User: The target is a YlxR domain-containing protein from Propionibacteriaceae: MNPQRTCIGCRAVDDQTTLVRLVRQGVTVVDGTSPRLPGRGAYVHSHCLELAERRHAIRRAFGPGAELDPAARSVILRSGS

The starting nanobody, numbered sequentially, is: QVQLQESGGGLVEAGGSLRLSCLGSGLTISKYSVGWFRQAPGKEREFVASISSSGGSTNYADSVKGRFTISRDNAKNTVYLQMSSLKPEDTAVYYCAGSKGRRLQVWGQGTQVTVSS

The two are predicted to dock like this:
């Protein structure tokens, strides 16, 4: 069984491999899943990213001024095909 | 092709019940974490309920706790949203969405639920 993590959007517990790992780099939050970036991570389902933003979960996880990098956001929100 | 398709929406009187279905096509839904979301006209899409891919964890928005139940039937490749004690403010287009892995997400096209007073 892979490690379990809580999605900061919907708050469900899920397999780490189903989740995006977010990490703060300076003032910007980026996708730190692969390669695994150092630092404290927060986890979110890609389909819960907008929910997490509305709940202010990224700021809660990483502190004032933390903003998701727009390029990372765009990639995470892209539908699979 | 990978798709989710919602069904079960319709017009219902306040206090009534509906069950929405989220059918997977071209995917194995037991491998996906699935959520239900809804959007009323002119409003932001809001979270309703979620169920983990492992099947053991569910969560609900405060506005629907005690009235809605999310479940999965992996043999039918389907996730359900059982809605009871419906209120006019539940009127919205309901979407199911799922993700598998960090960059693979899929959304359904939506099903309309209209609750009349």

Reply: Every structure and every effect on binding here is a computational prediction, not a measurement.

User: The binder's Ser52 in CDR2 rests against target Asp14. In CDR3, Ser99 hydrogen-bonds to target His47 and Leu104 lies against Gly80. Does S52I/S99T/L104I improve predicted binding?

Reply: No, predicted binding declines, and the variant has no reliable docked position. All three new side chains branch close to the backbone, which may crowd these contacts.

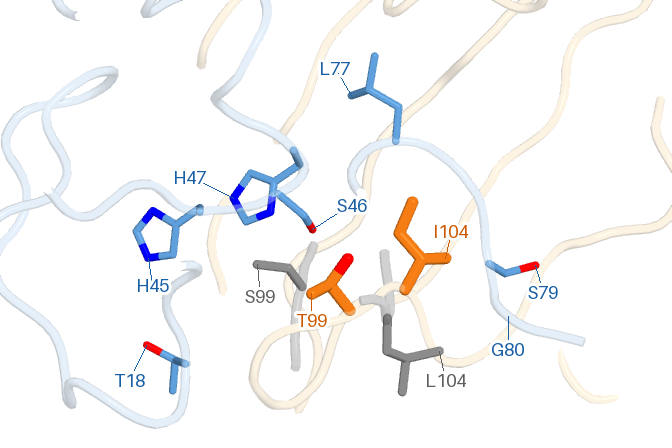
S99T and L104I near target His47 and Gly80, with old side chains gray, new ones orange and target residues blue. Throughout, dashed lines are the polar contacts of just the one model drawn; only those that persist from model to model count as bonds in the text.

User: In CDR1, Ser33 hydrogen-bonds to target Asp14 and His45, and Gly35 grazes His47. CDR3's Arg102 forms a salt bridge with target Asp31 and contacts Val20 and Ser34. Should we expect S33G/G35A/R102W to help?

Reply: Yes, a large improvement is expected, making this the parent sequence. Trp102 lies against target Val20, Thr33 and Ser34, while Gly33 and Ala35 make only light contact. Binder Ser99 gains hydrogen bonds to target Ser46 and the His47 backbone. A closer fit may outweigh the lost polar contacts, though no single edit can be credited.

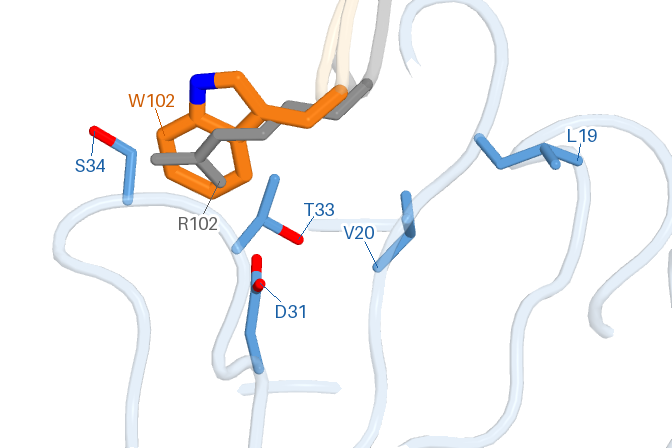
R102W near target Val20, Asp31, Thr33 and Ser34.

User: CDR2's Ser53 hydrogen-bonds to target Asp14 through backbone and side chain. Ser99 bonds to target Ser46 and His47, and Leu104 meets Gly80. Would S53P/S99N/L104Y tighten or loosen the grip?

Reply: Loosen it greatly, by prediction, leaving no dependable pose. Proline has neither a backbone NH nor a hydroxyl to offer Asp14, a plausible cause.

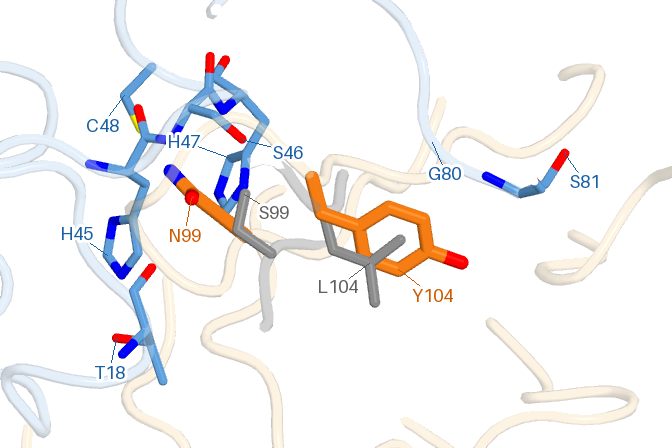
S99N and L104Y near target Ser46, His47 and Gly80.

User: Gly33 skims target Asp14, Thr18, His45 and His47, Ala35 grazes His47, and CDR3's Arg103 rests on Val75. With G33L/A35V/R103Q, is binding tightened or loosened?

Reply: Much loosened, by the look of the prediction, and the placement is uncertain. The target's histidines may leave little room for larger CDR1 side chains.

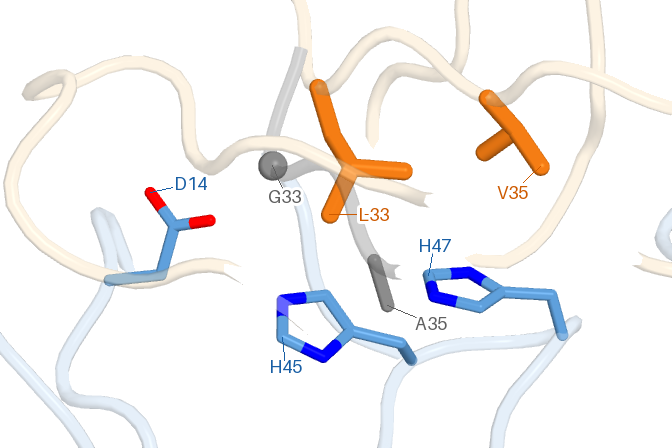
G33L and A35V near target Asp14, His45 and His47.

User: CDR2's Ser50 sits against target Cys10, Ser52 against Asp14, and Leu104 against Gly80. Does S50Q/S52N/L104I give the target a stronger partner?

Reply: No, a far weaker one is predicted, with no convincing complex. Longer side chains may push CDR2 away from the target.

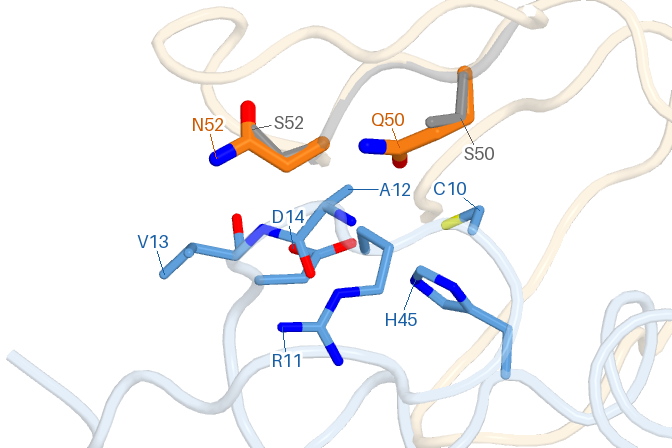
S50Q and S52N near target Cys10 and Asp14.

User: Ser50 contacts target Cys10, Ser99 bonds to Ser46 and His47, and Trp102 covers Val20, Thr33 and Ser34. Would S50K/S99A/W102V hurt binding?

Reply: Yes, it's predicted to hurt badly, and no clear pose emerges. Alanine removes the hydrogen-bonding hydroxyl at 99, and lysine may be too long for position 50.

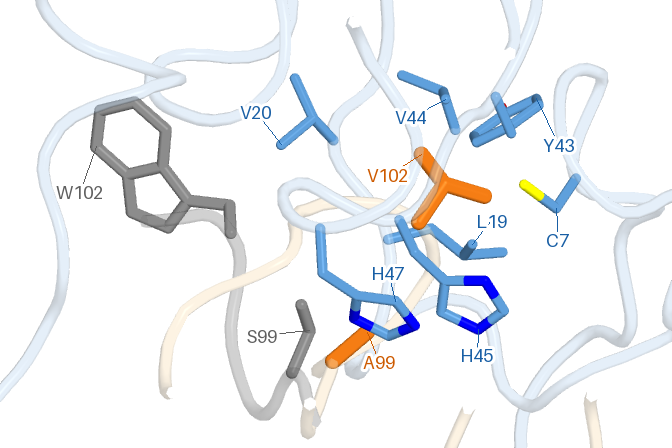
W102V and S99A near target Val20, His45 and His47.

User: Ser52 meets target Asp14. CDR2's Asn59 lies against target Cys10 and Arg11 and bonds to the Ala12 backbone, while CDR3's Gly98 brushes His47. Does S52D/N59Y/G98Y improve on the parent sequence?

Reply: No, computed binding falls steeply, without a trustworthy pose. Asp52 could repel target Asp14, and the tyrosines may not fit.

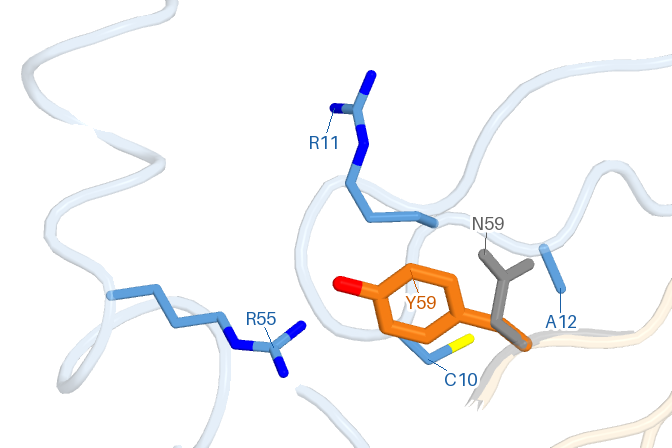
N59Y near target Cys10, Arg11 and Ala12.

User: Ser52 rests on target Asp14, CDR3's Gly101 pairs backbone to backbone with Thr17, and Trp102 covers Val20, Thr33 and Ser34. Should we expect a gain from S52G/G101Q/W102Q?

Reply: Yes, improvement is expected, and this becomes the parent sequence. Gln101 keeps the backbone bond and adds packing against target Thr17, which may help. However, Gly52 and Gln102 only skim the target, and binder Ser57 and Leu104 lose their packing on target Ala12 and Gly80, so the contacts explain the gain poorly.

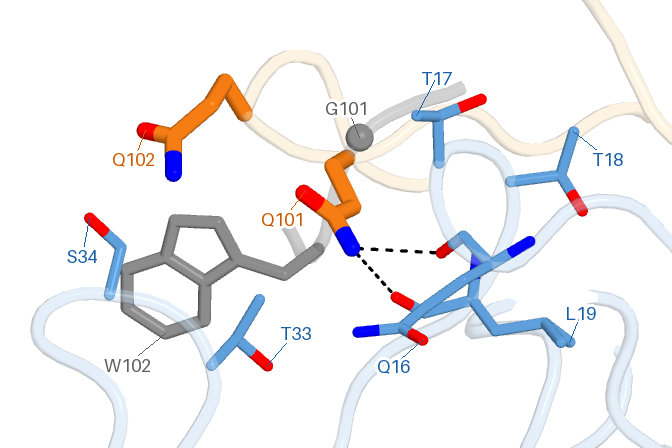
W102Q and G101Q near target Thr17, Thr33 and Ser34.

User: Gly33 and its neighbor Val34 both brush target His47, and CDR2's Ile51 has no consistent contact. Would G33L/V34W/I51M tighten or loosen the grip?

Reply: Loosen it sharply, in the model, with no settled position. Leucine may crowd the interface, and since residue 34 usually faces a nanobody's core, tryptophan could distort CDR1.

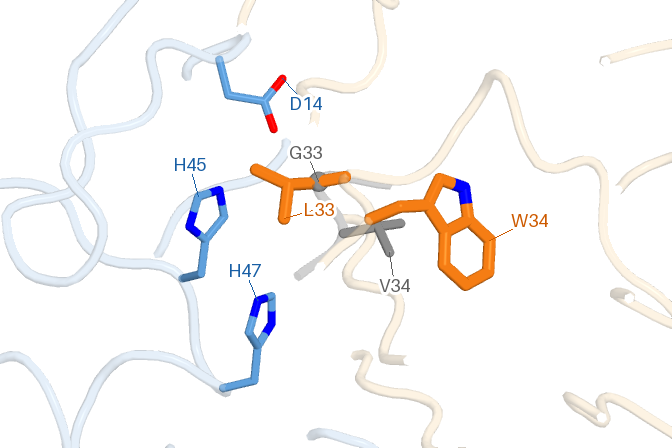
G33L and V34W near target Asp14, His45 and His47.

User: Ile51 makes no lasting contact, Ser53 bonds to target Asp14, and Ser54 grazes Gln4 and Asp14. Is binding tightened or loosened with I51V/S53Y/S54A?

Reply: Greatly loosened, the prediction suggests, and the docking is unreliable. Like proline, tyrosine removes the short hydroxyl side chain that seems to suit Asp14.

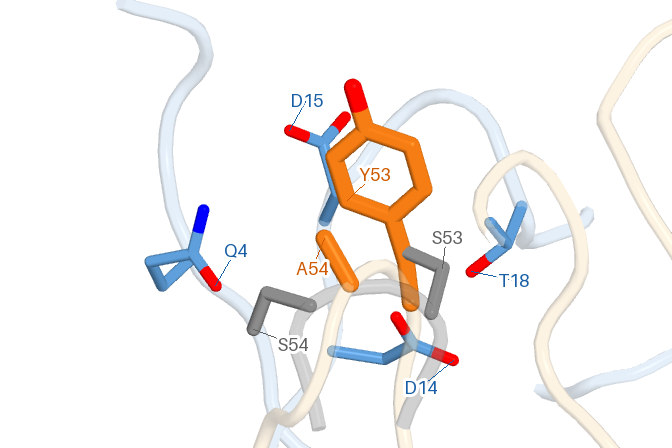
S53Y and S54A near target Gln4 and Asp14.

User: Ala35 lightly touches target His47, Arg103 now has no stable contact, and Leu104 grazes target Ser46. Does A35N/R103N/L104V make a stronger partner?

Reply: No, a much weaker one is expected, with no credible pose. Asparagine may be too large beside His47, though the CDR3 edits could also contribute.

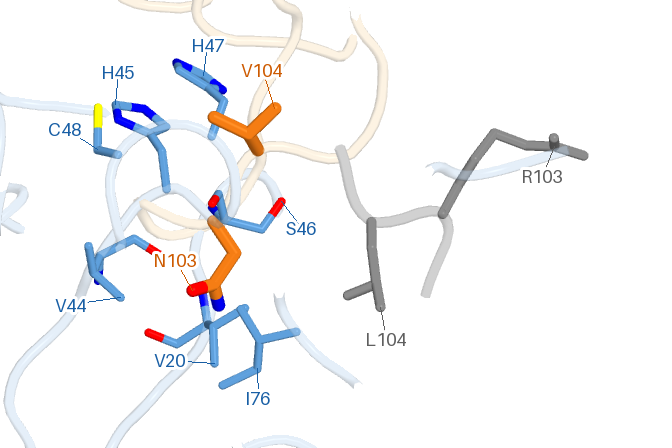
L104V and R103N near target Ser46, His47 and Ile76.

User: Asn59 bonds to the backbone of target Arg11, and Gln102 skims Ser34. CDR3's Gln105 bonds to the backbones of target Ser46, Ile76, Leu77 and Gly80 and lies against Ser46, His47 and Leu77. Would N59F/Q102H/Q105G hurt?

Reply: Yes, it's predicted to hurt. Phe59 lies along target Cys10, Arg11 and Ala12 but loses the hydrogen bond. His102 contacts target Thr17, Leu19 and Thr33, while Gly105 holds only backbone bonds to Ser46 and Gly80. The lost amide side chains at 59 and 105 probably cost more than the new contacts supply.

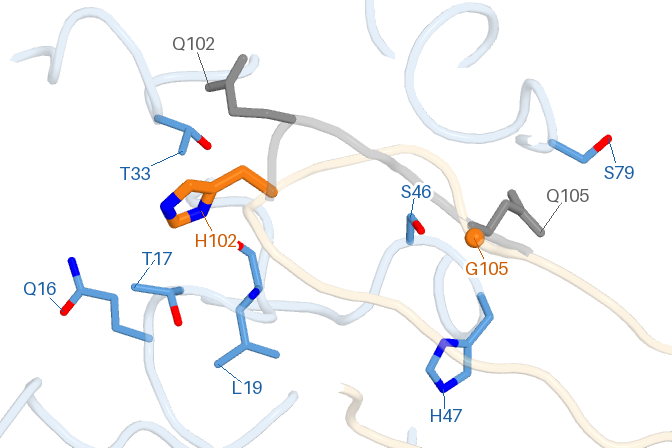
Q105G and Q102H near target Thr17, Thr33, Ser46 and His47.

User: CDR2's Ser57 bonds to the backbone of target Val13, Ser99 bonds to Ser46 and His47, and Arg103 has no regular partner. Does S57A/S99D/R103W improve binding?

Reply: No, predicted binding drops heavily, and the pose is unresolved. Alanine and charged aspartate cannot donate hydrogen bonds as the two serine hydroxyls can, which may explain it.

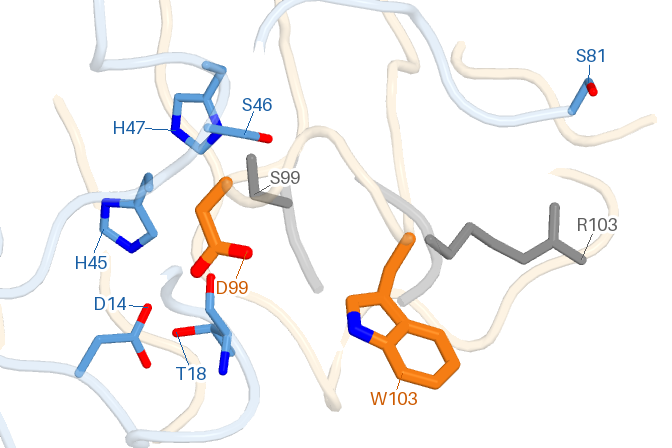
S99D and R103W near target His45, Ser46 and His47.

User: Gly33, Val34 and Ala35 all lightly touch target His47. Should we expect G33L/V34W/A35G to help?

Reply: No, expect a large decline, with no reliable placement. If Leu33 and Trp34 cause crowding, shrinking residue 35 apparently doesn't relieve it.

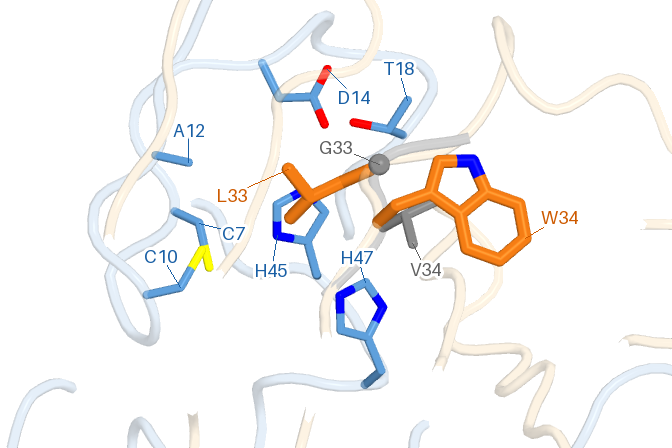
G33L and V34W near target Asp14, Thr18, His45 and His47.

User: CDR1's Lys31 brushes target Thr18, Ala35 brushes His47, and Asn59 bonds to the Arg11 backbone. Would K31Y/A35L/N59L tighten or loosen the grip?

Reply: Loosen it markedly, as modelled, leaving the docking in doubt. Leucine is probably too bulky at 35, and its side chain cannot hydrogen-bond at 59.

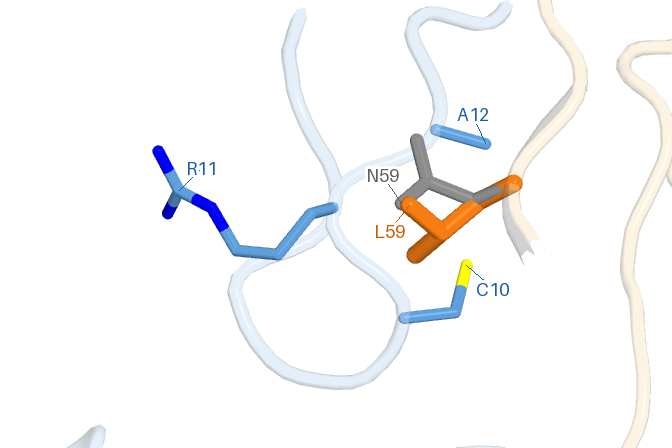
N59L near target Cys10, Arg11 and Ala12.

User: Ser50 rests on target Cys10, Ser57 bonds to Val13, and CDR3's Lys100 skims Thr17 and Thr18. With S50I/S57R/K100Q, is binding tightened or loosened?

Reply: Much loosened, going by the prediction. Ile50 reaches target His45 as well as Cys10, Arg57 touches Val13 without the hydrogen bond, and Gln100 stays peripheral. Binder Ser99 loses its bonds to target His47, and Asn59 its packing on Arg11, suggesting that added bulk shifts the binder.

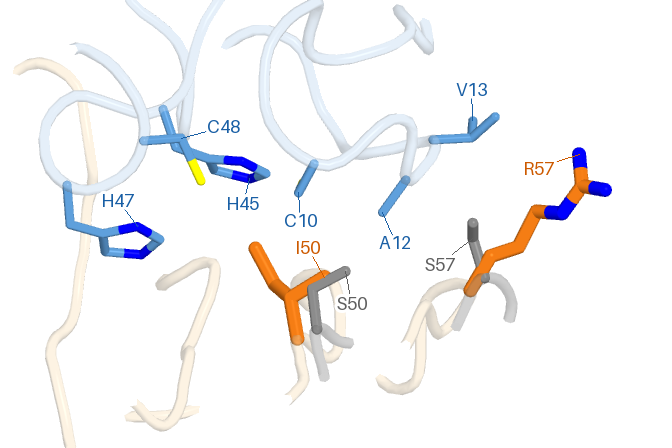
S50I and S57R near target Cys10, Val13 and His45.

User: Gly52 grazes target Val13 and Asp14, Gln101 bonds to and lies against Thr17, and Leu104 brushes Ser46. Does G52S/Q101A/L104P give the target a stronger partner?

Reply: Yes, a stronger one is predicted, and it becomes the parent sequence. Ser52 again rests on target Asp14, Ala101 keeps both Thr17 contacts, and Pro104 lies against Ser79 and Gly80. Binder Ala35 settles onto target His47, and Gln102 bonds to Ser34. Ser99 trades its His47 bonds for one to the Thr18 backbone, and Gln105 leaves His47. Proline may steady CDR3, but its contribution isn't isolated.

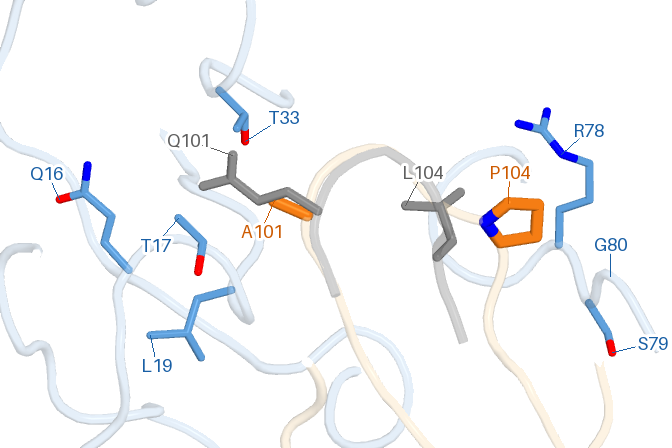
Q101A and L104P near target Thr17, Ser79 and Gly80.

User: Gly33 skims target Asp14, Thr18, His45 and His47, and Ala35 rests on His47. Gln105 bonds to the backbones of target Ser46, Ile76, Arg78 and Gly80. Would G33S/A35G/Q105E hurt?

Reply: Yes, it's predicted to hurt severely, with no dependable complex. Ser33 and Gly35 allowed a pose in the starting design, so suspicion falls on Glu105, whose side chain cannot donate hydrogen bonds to backbone carbonyls. Undoing the CDR1 edits may also contribute.

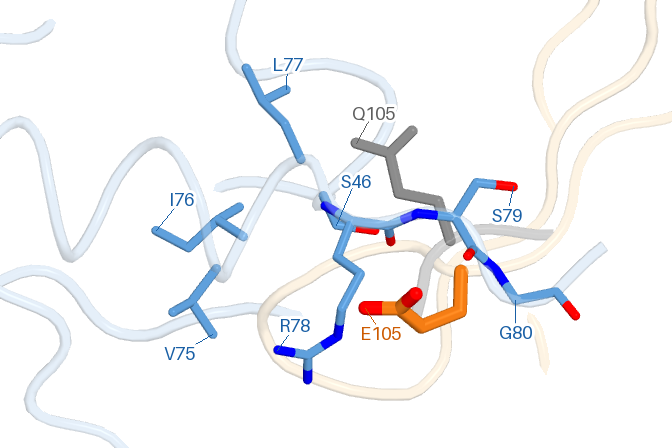
Q105E near target Ser46, Ile76, Arg78 and Gly80.

User: Which design is best overall, and what does this target want?

Reply: The best carries S33G/G35A/G101A/R102Q/L104P, with a confidently modelled interface and far better predicted binding than the start: QVQLQESGGGLVEAGGSLRLSCLGSGLTISKYGVAWFRQAPGKEREFVASISSSGGSTNYADSVKGRFTISRDNAKNTVYLQMSSLKPEDTAVYYCAGSKAQRPQVWGQGTQVTVSS

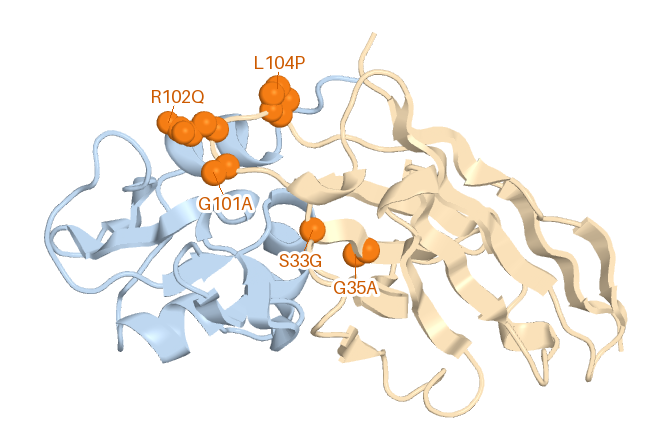
The final complex, with the target pale blue, the binder pale orange and side chains that differ from the start as orange spheres.

The predictions favor small side chains at the center of the interface, though edits came in groups, so each preference is an inference. Binder Gly33 and Ala35 suit the space by target His45 and His47. Serines at 50, 52, 53 and 57 follow the target's Cys10 to Asp14 stretch, with glycine also tolerated at 52, and Asn59 bonds to the Arg11 backbone. In the framework, Phe37 and Trp107 pack against target His47, Phe47 meets Cys10 and Leu51, and Arg45 pairs with Glu50.

In CDR3, the predictions favor Ser99's hydroxyl near target Ser46, a backbone bond and a little packing from Ala101 to Thr17, Pro104 against Ser79 and Gly80, and Gln105's neutral amide beside the target backbone. Position 102 accommodates tryptophan or glutamine without the original salt bridge. They argue against bulk at 33 to 35 and 50, and against replacing Ser53, Ser57, Asn59, Ser99 or Gln105.